A binder for this carrier domain-containing protein faced a mixed chemical problem: covering exposed leucine and valine side chains on a helical surface while accommodating the serines, glutamine and charges of both signs around them. The starting design was a nanobody of 123 residues. Every structure and outcome described here was computed, and none was measured.

Target sequence: MNTAPRYIALRRILSESARLDVPVDQIEDATDLYDHGLSSLATVQIMLAVEDAFDIEIPDAMLTRRLFQSIDSLAAAVLSLAVNKAEV

Starting nanobody: EVQLVESGGRLVRTGGSLRLSCAASGFTVSTADMGWFRQAPGKEREVVAAILGPEGRTTHASFVKGRFTISRDNAKNTVYLQMNSLKPEDTAVYYCAADFRDEARGGERTEYWGQGTQVTVSS

In silico complex, binder last:
């Protein structure tokens, strides 16, 4: 389990918004979230919560099933977008 | 019994406008997460817009930015998608979806879908 701040924040978001069939602390970073009941409208809630928490805007090209596949995929997107925003 | 019935899809010209309706029964739209999704042939279903919970926070996909608007009429228990400046790439089946605690399923949150309504935008 990765303990970086973005992973901690993502696990909190998922526990509040994803409505998964197991507690988030039982889900590994690479675990497929759709296998644990992630719904289509839950992905919208997660997207908004991630944008709010990390002060980023997720581009349309990134809003695919793949983005929400796992904690790892969300964490990679957050890192990429935060670096681009902060590169000034 | 939970039902979502979309209507309003039809053939329109590029630059035209449509309003889609999603009439809901068996639950109250004002307390649910509601959304419009679309699926073109050979593509994955994608979110178009959502209106979330009793607070009614809205979000719209950036590919419809400034052109489409989700809204709800709580008195009619209906969600709308106003579609302006339509383009051929907006051609798709549009689906209404809801996510809420369903007492008939023991209070579990459940996601429901309508049958879809076809929107076709000609060049």
């Amino acid at each position: 389990m990765n303990t970086a701040p973005r992973y901690i924040a993502l696990r909190r978001i998922l526990s509040e918004s994803a409505r998964l069939d197991v507690p988030v602390d039982q889900i590994e970073d690479a675990t497929d979230l759709y296998d644990h009941g992630l719904s289509s409208l839950a992905t919208v809630q997660i997207m908004l919560a991630v944008e709010d928490a990390f002060d980023i805007e997720i581009p349309d090209a990134m809003l695919t099933r793949r983005l929400f596949q796992s904690i790892d995929s969300l964490a990679a997107a957050v890192l990429s977008l935060a670096v681009n925003k902060a590169e000034v | 019994e939970v039902q979502l019935v979309e209507s309003g899809g039809r053939l329109v010209r590029t630059g035209g406008s449509l309003r889609l309706s999603c009439a809901a029964s068996g639950f109250t739209v004002s307390t649910a997460d509601m959304g419009w999704f679309r699926q073109a042939p050979g593509k994955e279903r994608e979110v178009v817009a959502a209106i979330l919970g009793p607070e009614g926070r809205t979000t719209h996909a950036s590919f419809v930015k400034g052109r489409f608007t989700i809204s709800r009429d709580n008195a009619k228990n209906t969600v709308y998608l106003q579609m302006n400046s339509l383009k051929p790439e907006d051609t798709a089946v549009y689906y209404c979806a809801a996510d809420f605690r369903d007492e008939a399923r023991g209070g579990e949150r459940t996601e429901y879908w309508g049958q879809g309504t076809q929107v076709t935008v000609s060049s």

Numbering runs sequentially along each chain, without an antibody scheme. Each design was made from, and compared with, the best so far, called the reference.

The first design combined T to M at position 59 with A to F at position 97, and it ranked far lower. In the reference, the binder's T59 in CDR2 rested against target L48, while A97 in CDR3 only grazed target L41. The mutant could not be placed reliably on the target. Crowding was plausible, but neither mutation could be singled out.

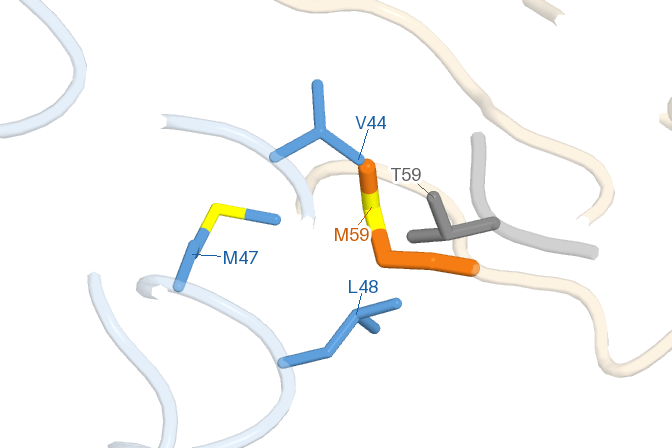
T to M at position 59 beside target V44, M47 and L48, with the old side chain gray, the new one orange and target residues blue. The close-ups each come from a single predicted structure, whose polar contacts are dashed; some don't hold up in repeat predictions, and the text doesn't count them.

Pairing R to F at position 57 with T to I at position 59 was predicted to diminish binding sharply. The binder's R57, also in CDR2, had lain against target L48 and formed a salt bridge with target D52. No dependable binding mode emerged, suggesting that extra hydrophobic surface could not replace the polar groups removed.

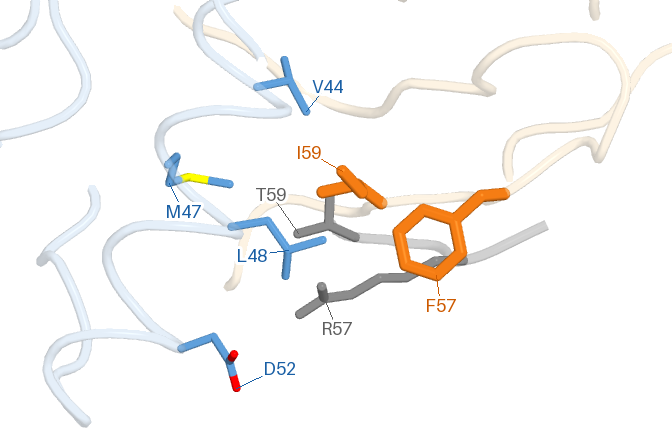
R to F at position 57 and T to I at position 59, near target V44, M47, L48 and D52.

D to Y at position 99 was predicted to be severely damaging. This CDR3 aspartate had made a salt bridge to target R19, a hydrogen bond to target S39 and contact with target L41. With tyrosine the complex became uncertain, perhaps because of the lost charge, the added bulk or both.

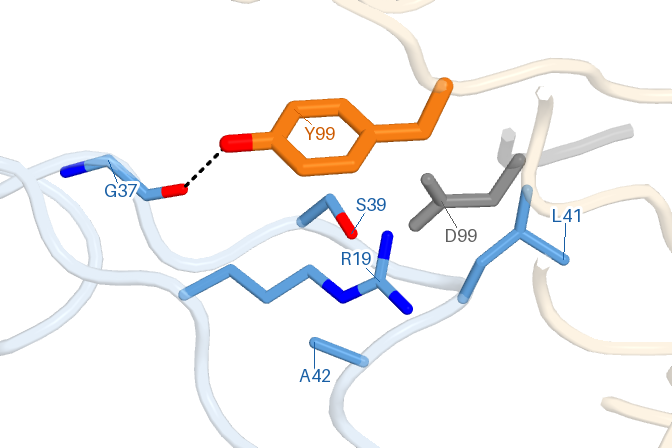
D to Y at position 99, with target R19, G37, S39, L41 and A42.

With E to R at position 111, the design ranked far lower. The CDR3 glutamate had nestled against target S39 and S40, hydrogen bonding to the backbone of target S40 and L41. A carboxylate can accept hydrogen bonds from backbone amides and an arginine side chain cannot, which may explain why no convincing complex was found.

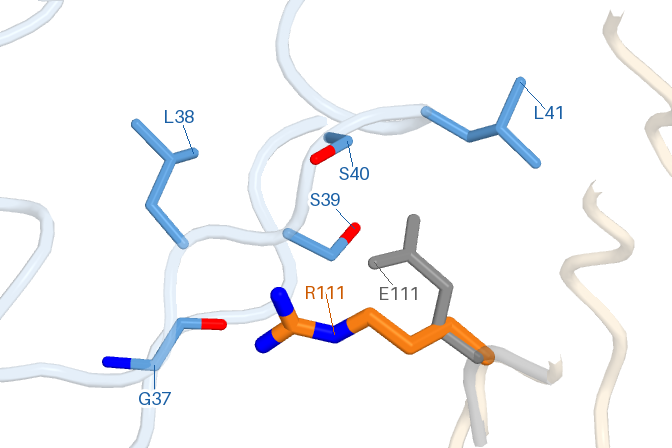
E to R at position 111, overlaid on the reference pose, with target G37, L38, S39, S40 and L41.

R to L at position 57, together with D to L at position 99, was predicted to diminish binding greatly. Leucines could preserve neither the salt bridge to target D52 nor the one to target R19, and the nanobody's placement was unreliable. Their separate costs remained unknown.

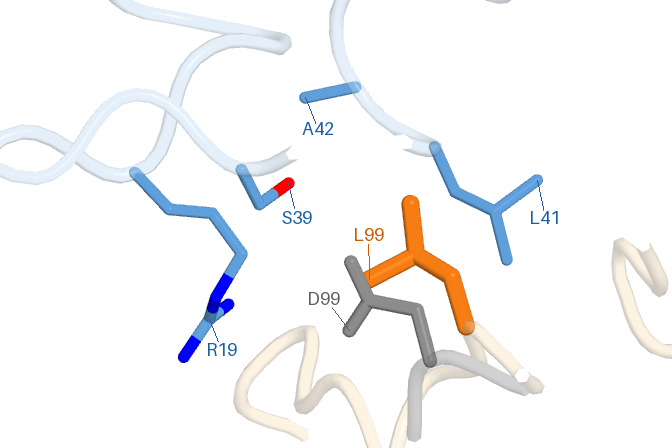
D to L at position 99, with target R19, S39, L41 and A42.

On its own, R to N at position 57 ranked lower. Where arginine had reached target L48 and D52, asparagine made no persistent contact. Being polar was apparently insufficient without arginine's length or charge.

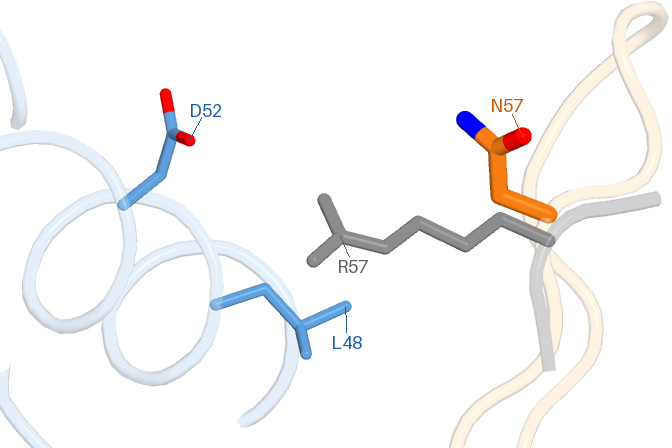
R to N at position 57, with target L48 and D52.

A design carrying G to M at position 35 and A to M at position 97 ranked far below the reference. Both small binder residues, in CDR1 and CDR3 respectively, had just brushed target L41. The methionines gave no trustworthy complex, a hint that light contact need not mean room to fill.

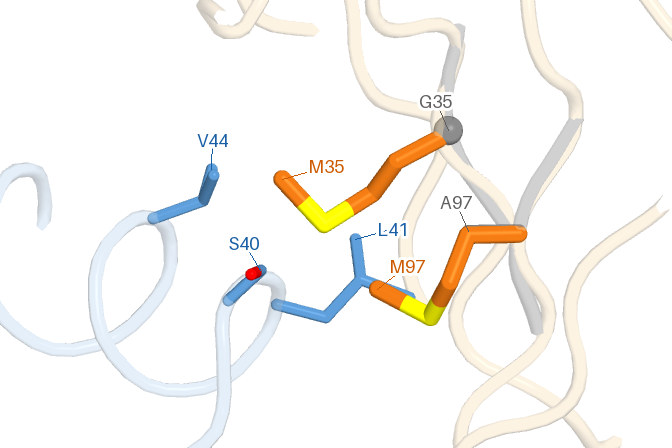
G to M at position 35 and A to M at position 97, overlaid on the reference pose, with target S40, L41 and V44.

A to S at position 32, combined with R to W at position 109, was predicted to boost binding. Binder position 32 in CDR1 made no lasting contact before or after. In CDR3, R109 had pressed against target R19, bringing two positive charges together. Tryptophan kept that contact without the repulsion, and the binder's D33 gained a salt bridge to target R19. Aromatic rings pair well with arginine, so position 109 was the likelier contributor, although it was not isolated. Both mutations were carried into the new reference.

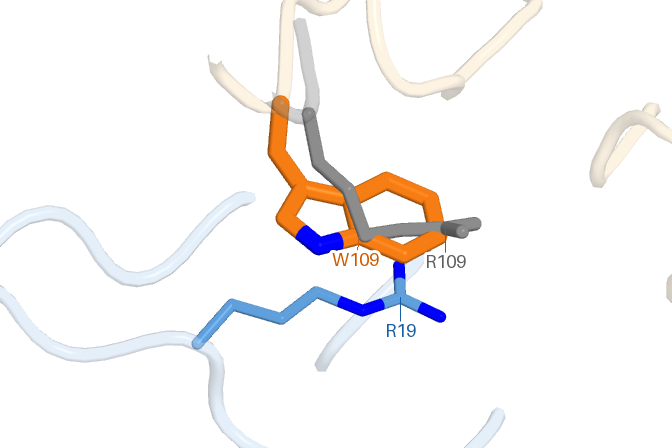
R to W at position 109, with target R19.

Repeated on this background, E to R at position 111 again ranked far lower. The glutamate had still been bonded to the backbone of target S40 and L41, and arginine again left the binding mode unresolved. The gains elsewhere evidently could not compensate.

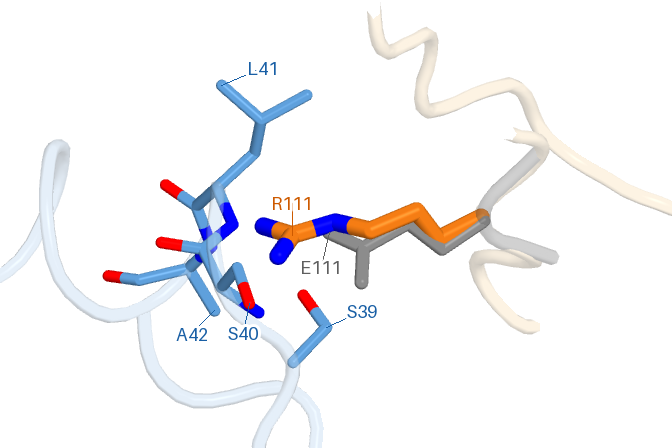
E to R at position 111, overlaid on the reference pose, with target S39, S40, L41 and A42.

G to V at position 35 was predicted to be highly damaging. Glycine had lightly touched target L41, and with valine no reliable complex appeared. This single mutation suggested that even a modest side chain crowded the interface or disturbed the nanobody's own fold.

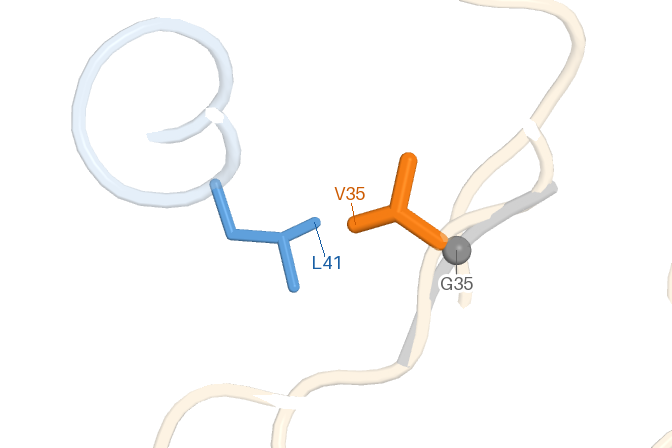
G to V at position 35, overlaid on the reference pose, with target L41.

Changing D to W at position 33 gave a design that ranked far lower. The CDR1 aspartate had paired with target R19, touched target L41 and hydrogen bonded to target Q45. Tryptophan lay against target L41, A42 and Q45 but made neither polar interaction, and the binder's framework F63 lost its packing against target D60. Surface coverage seemed a poor exchange for specific bonds.

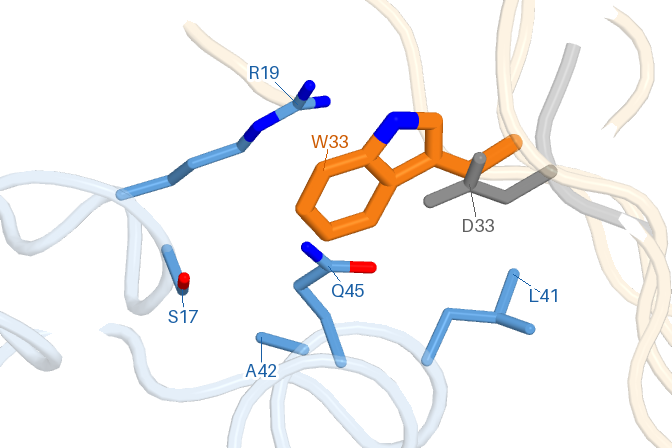
D to W at position 33, with target S17, R19, L41, A42 and Q45.

E to Y at position 111 was predicted to diminish binding steeply. In place of glutamate's fit against target S39, S40 and L41, there was no credible arrangement to inspect. Since neutral tyrosine and positive arginine both fared badly, the backbone site probably favored the carboxylate's shape and bonding.

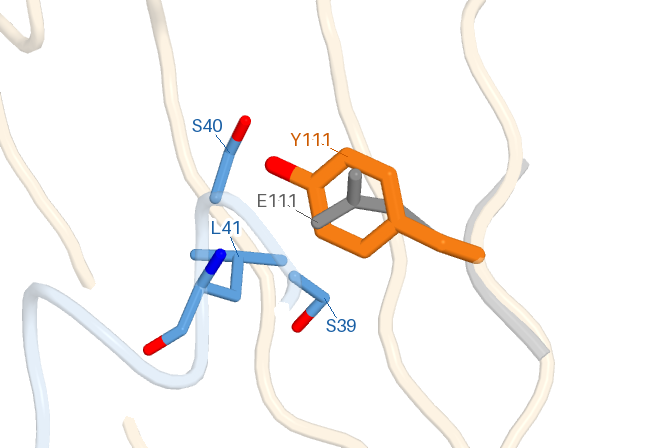
E to Y at position 111, overlaid on the reference pose, with target S39, S40 and L41.

Next, D to T at position 33 and R to G at position 57 together ranked far lower. These mutations removed the charges that had paired with target R19 and D52, and the nanobody's position became uncertain. Either loss could have contributed.

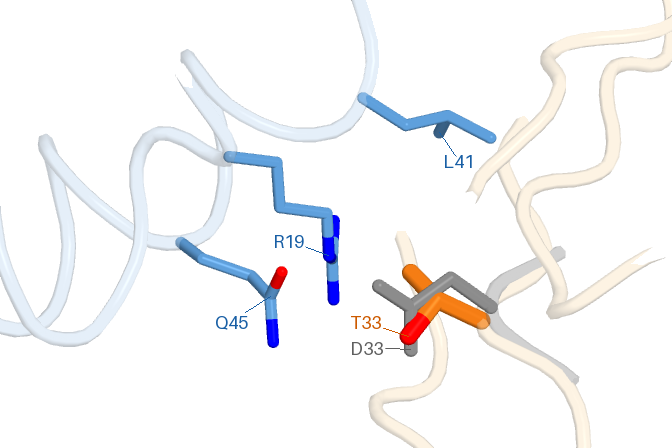
D to T at position 33, with target R19, L41 and Q45.

D to E at position 99 was predicted to be advantageous. Glutamate retained the salt bridge to target R19, the hydrogen bond to target S39 and the contact with target L41, and it now also packed against target R19. Its extra methylene plausibly allowed a closer fit with the same charge. This design became the reference.

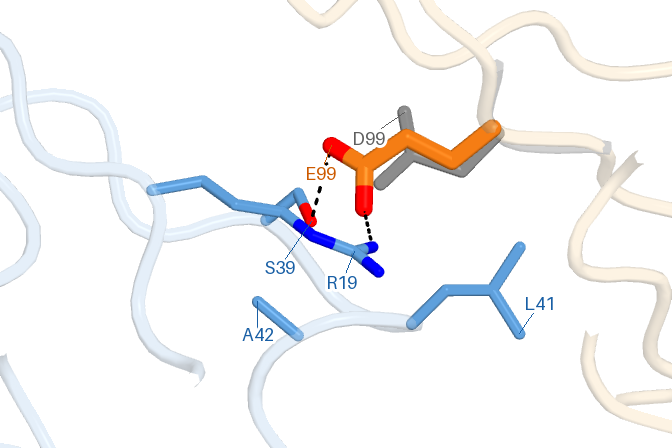
D to E at position 99, with target R19, S39, L41 and A42.

W to D at position 109 ranked far lower. Aspartate still touched target R19 but formed no salt bridge, despite its opposite charge. Tryptophan's value therefore seemed to involve its broad aromatic face, beyond simply lacking a positive charge.

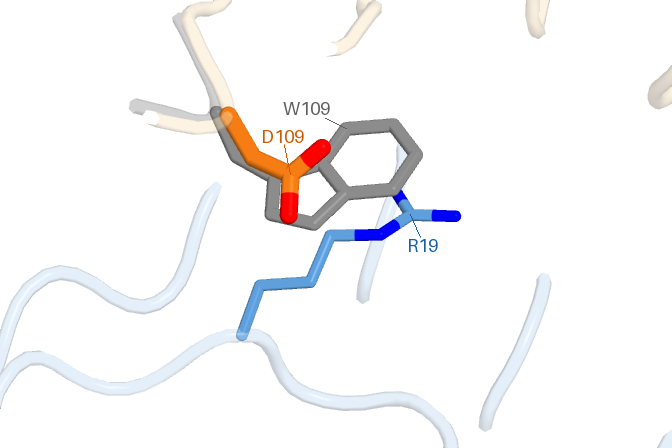
W to D at position 109, with target R19.

E to M at position 99 was predicted to be very damaging. Methionine contacted target R19, L41 and A42 but gave up the salt bridge and the hydrogen bond to target S39. Although binder E111 picked up a bond to that serine, binder D33 lost its bridge to target R19. In the framework, E44 lost a hydrogen bond to the backbone of target R65, and F63 stopped packing against target D60. The acid at position 99 may thus have helped seat the whole nanobody.

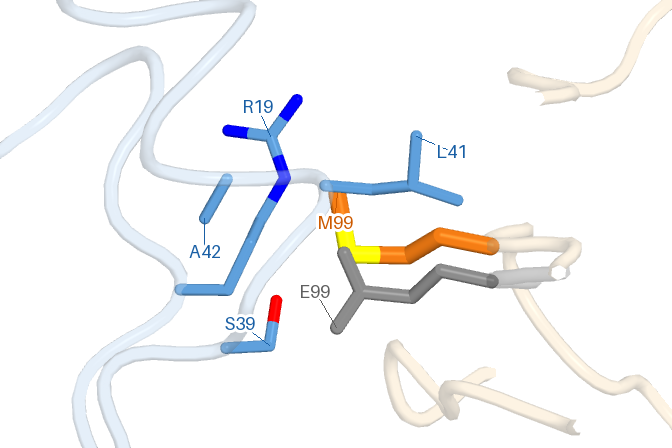
E to M at position 99, with target R19, S39, L41 and A42.

Combining D to S at position 33 with R to Y at position 57 produced a design that ranked far lower. Serine merely skimmed target L41, without aspartate's bonds to target R19 and Q45. Tyrosine held no consistent contact where arginine had engaged target L48 and D52. The lost salt bridges were a likely cause, though their shares could not be separated.

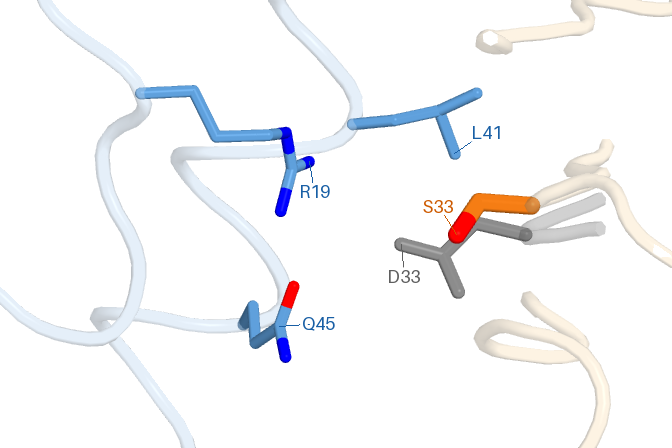
D to S at position 33, with target R19, L41 and Q45.

The best design overall carried A to S at position 32, D to E at position 99 and R to W at position 109. It ranked far higher than the starting nanobody, and its interface was predicted with confidence.

Final nanobody: EVQLVESGGRLVRTGGSLRLSCAASGFTVSTSDMGWFRQAPGKEREVVAAILGPEGRTTHASFVKGRFTISRDNAKNTVYLQMNSLKPEDTAVYYCAAEFRDEARGGEWTEYWGQGTQVTVSS

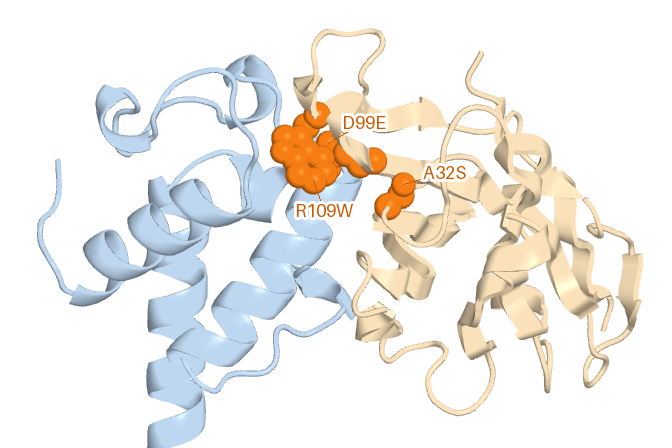
The final complex, with the target pale blue, the binder pale orange and side chains that differ from the start as orange spheres.

For this target, the predictions favored well-placed acids around target L41: aspartate at binder position 33 for target R19 and Q45, glutamate at 99 for target R19 and S39, and glutamate at 111 for the backbone of target S40 and L41. They also favored tryptophan at binder position 109 against target R19, and arginine at 57 reaching across target L48 to D52. Binder T59 and framework residues F37, E44, V47, S62, F63 and W113 completed the modelled interface, although none was varied alone.

The predictions argued against enlarging the binder's G35, placing a positive charge beside target R19, or trading the charged contacts for neutral side chains, whether hydrophobic or polar. Larger residues at binder positions 59 and 97 also warranted caution, though they appeared only alongside other mutations.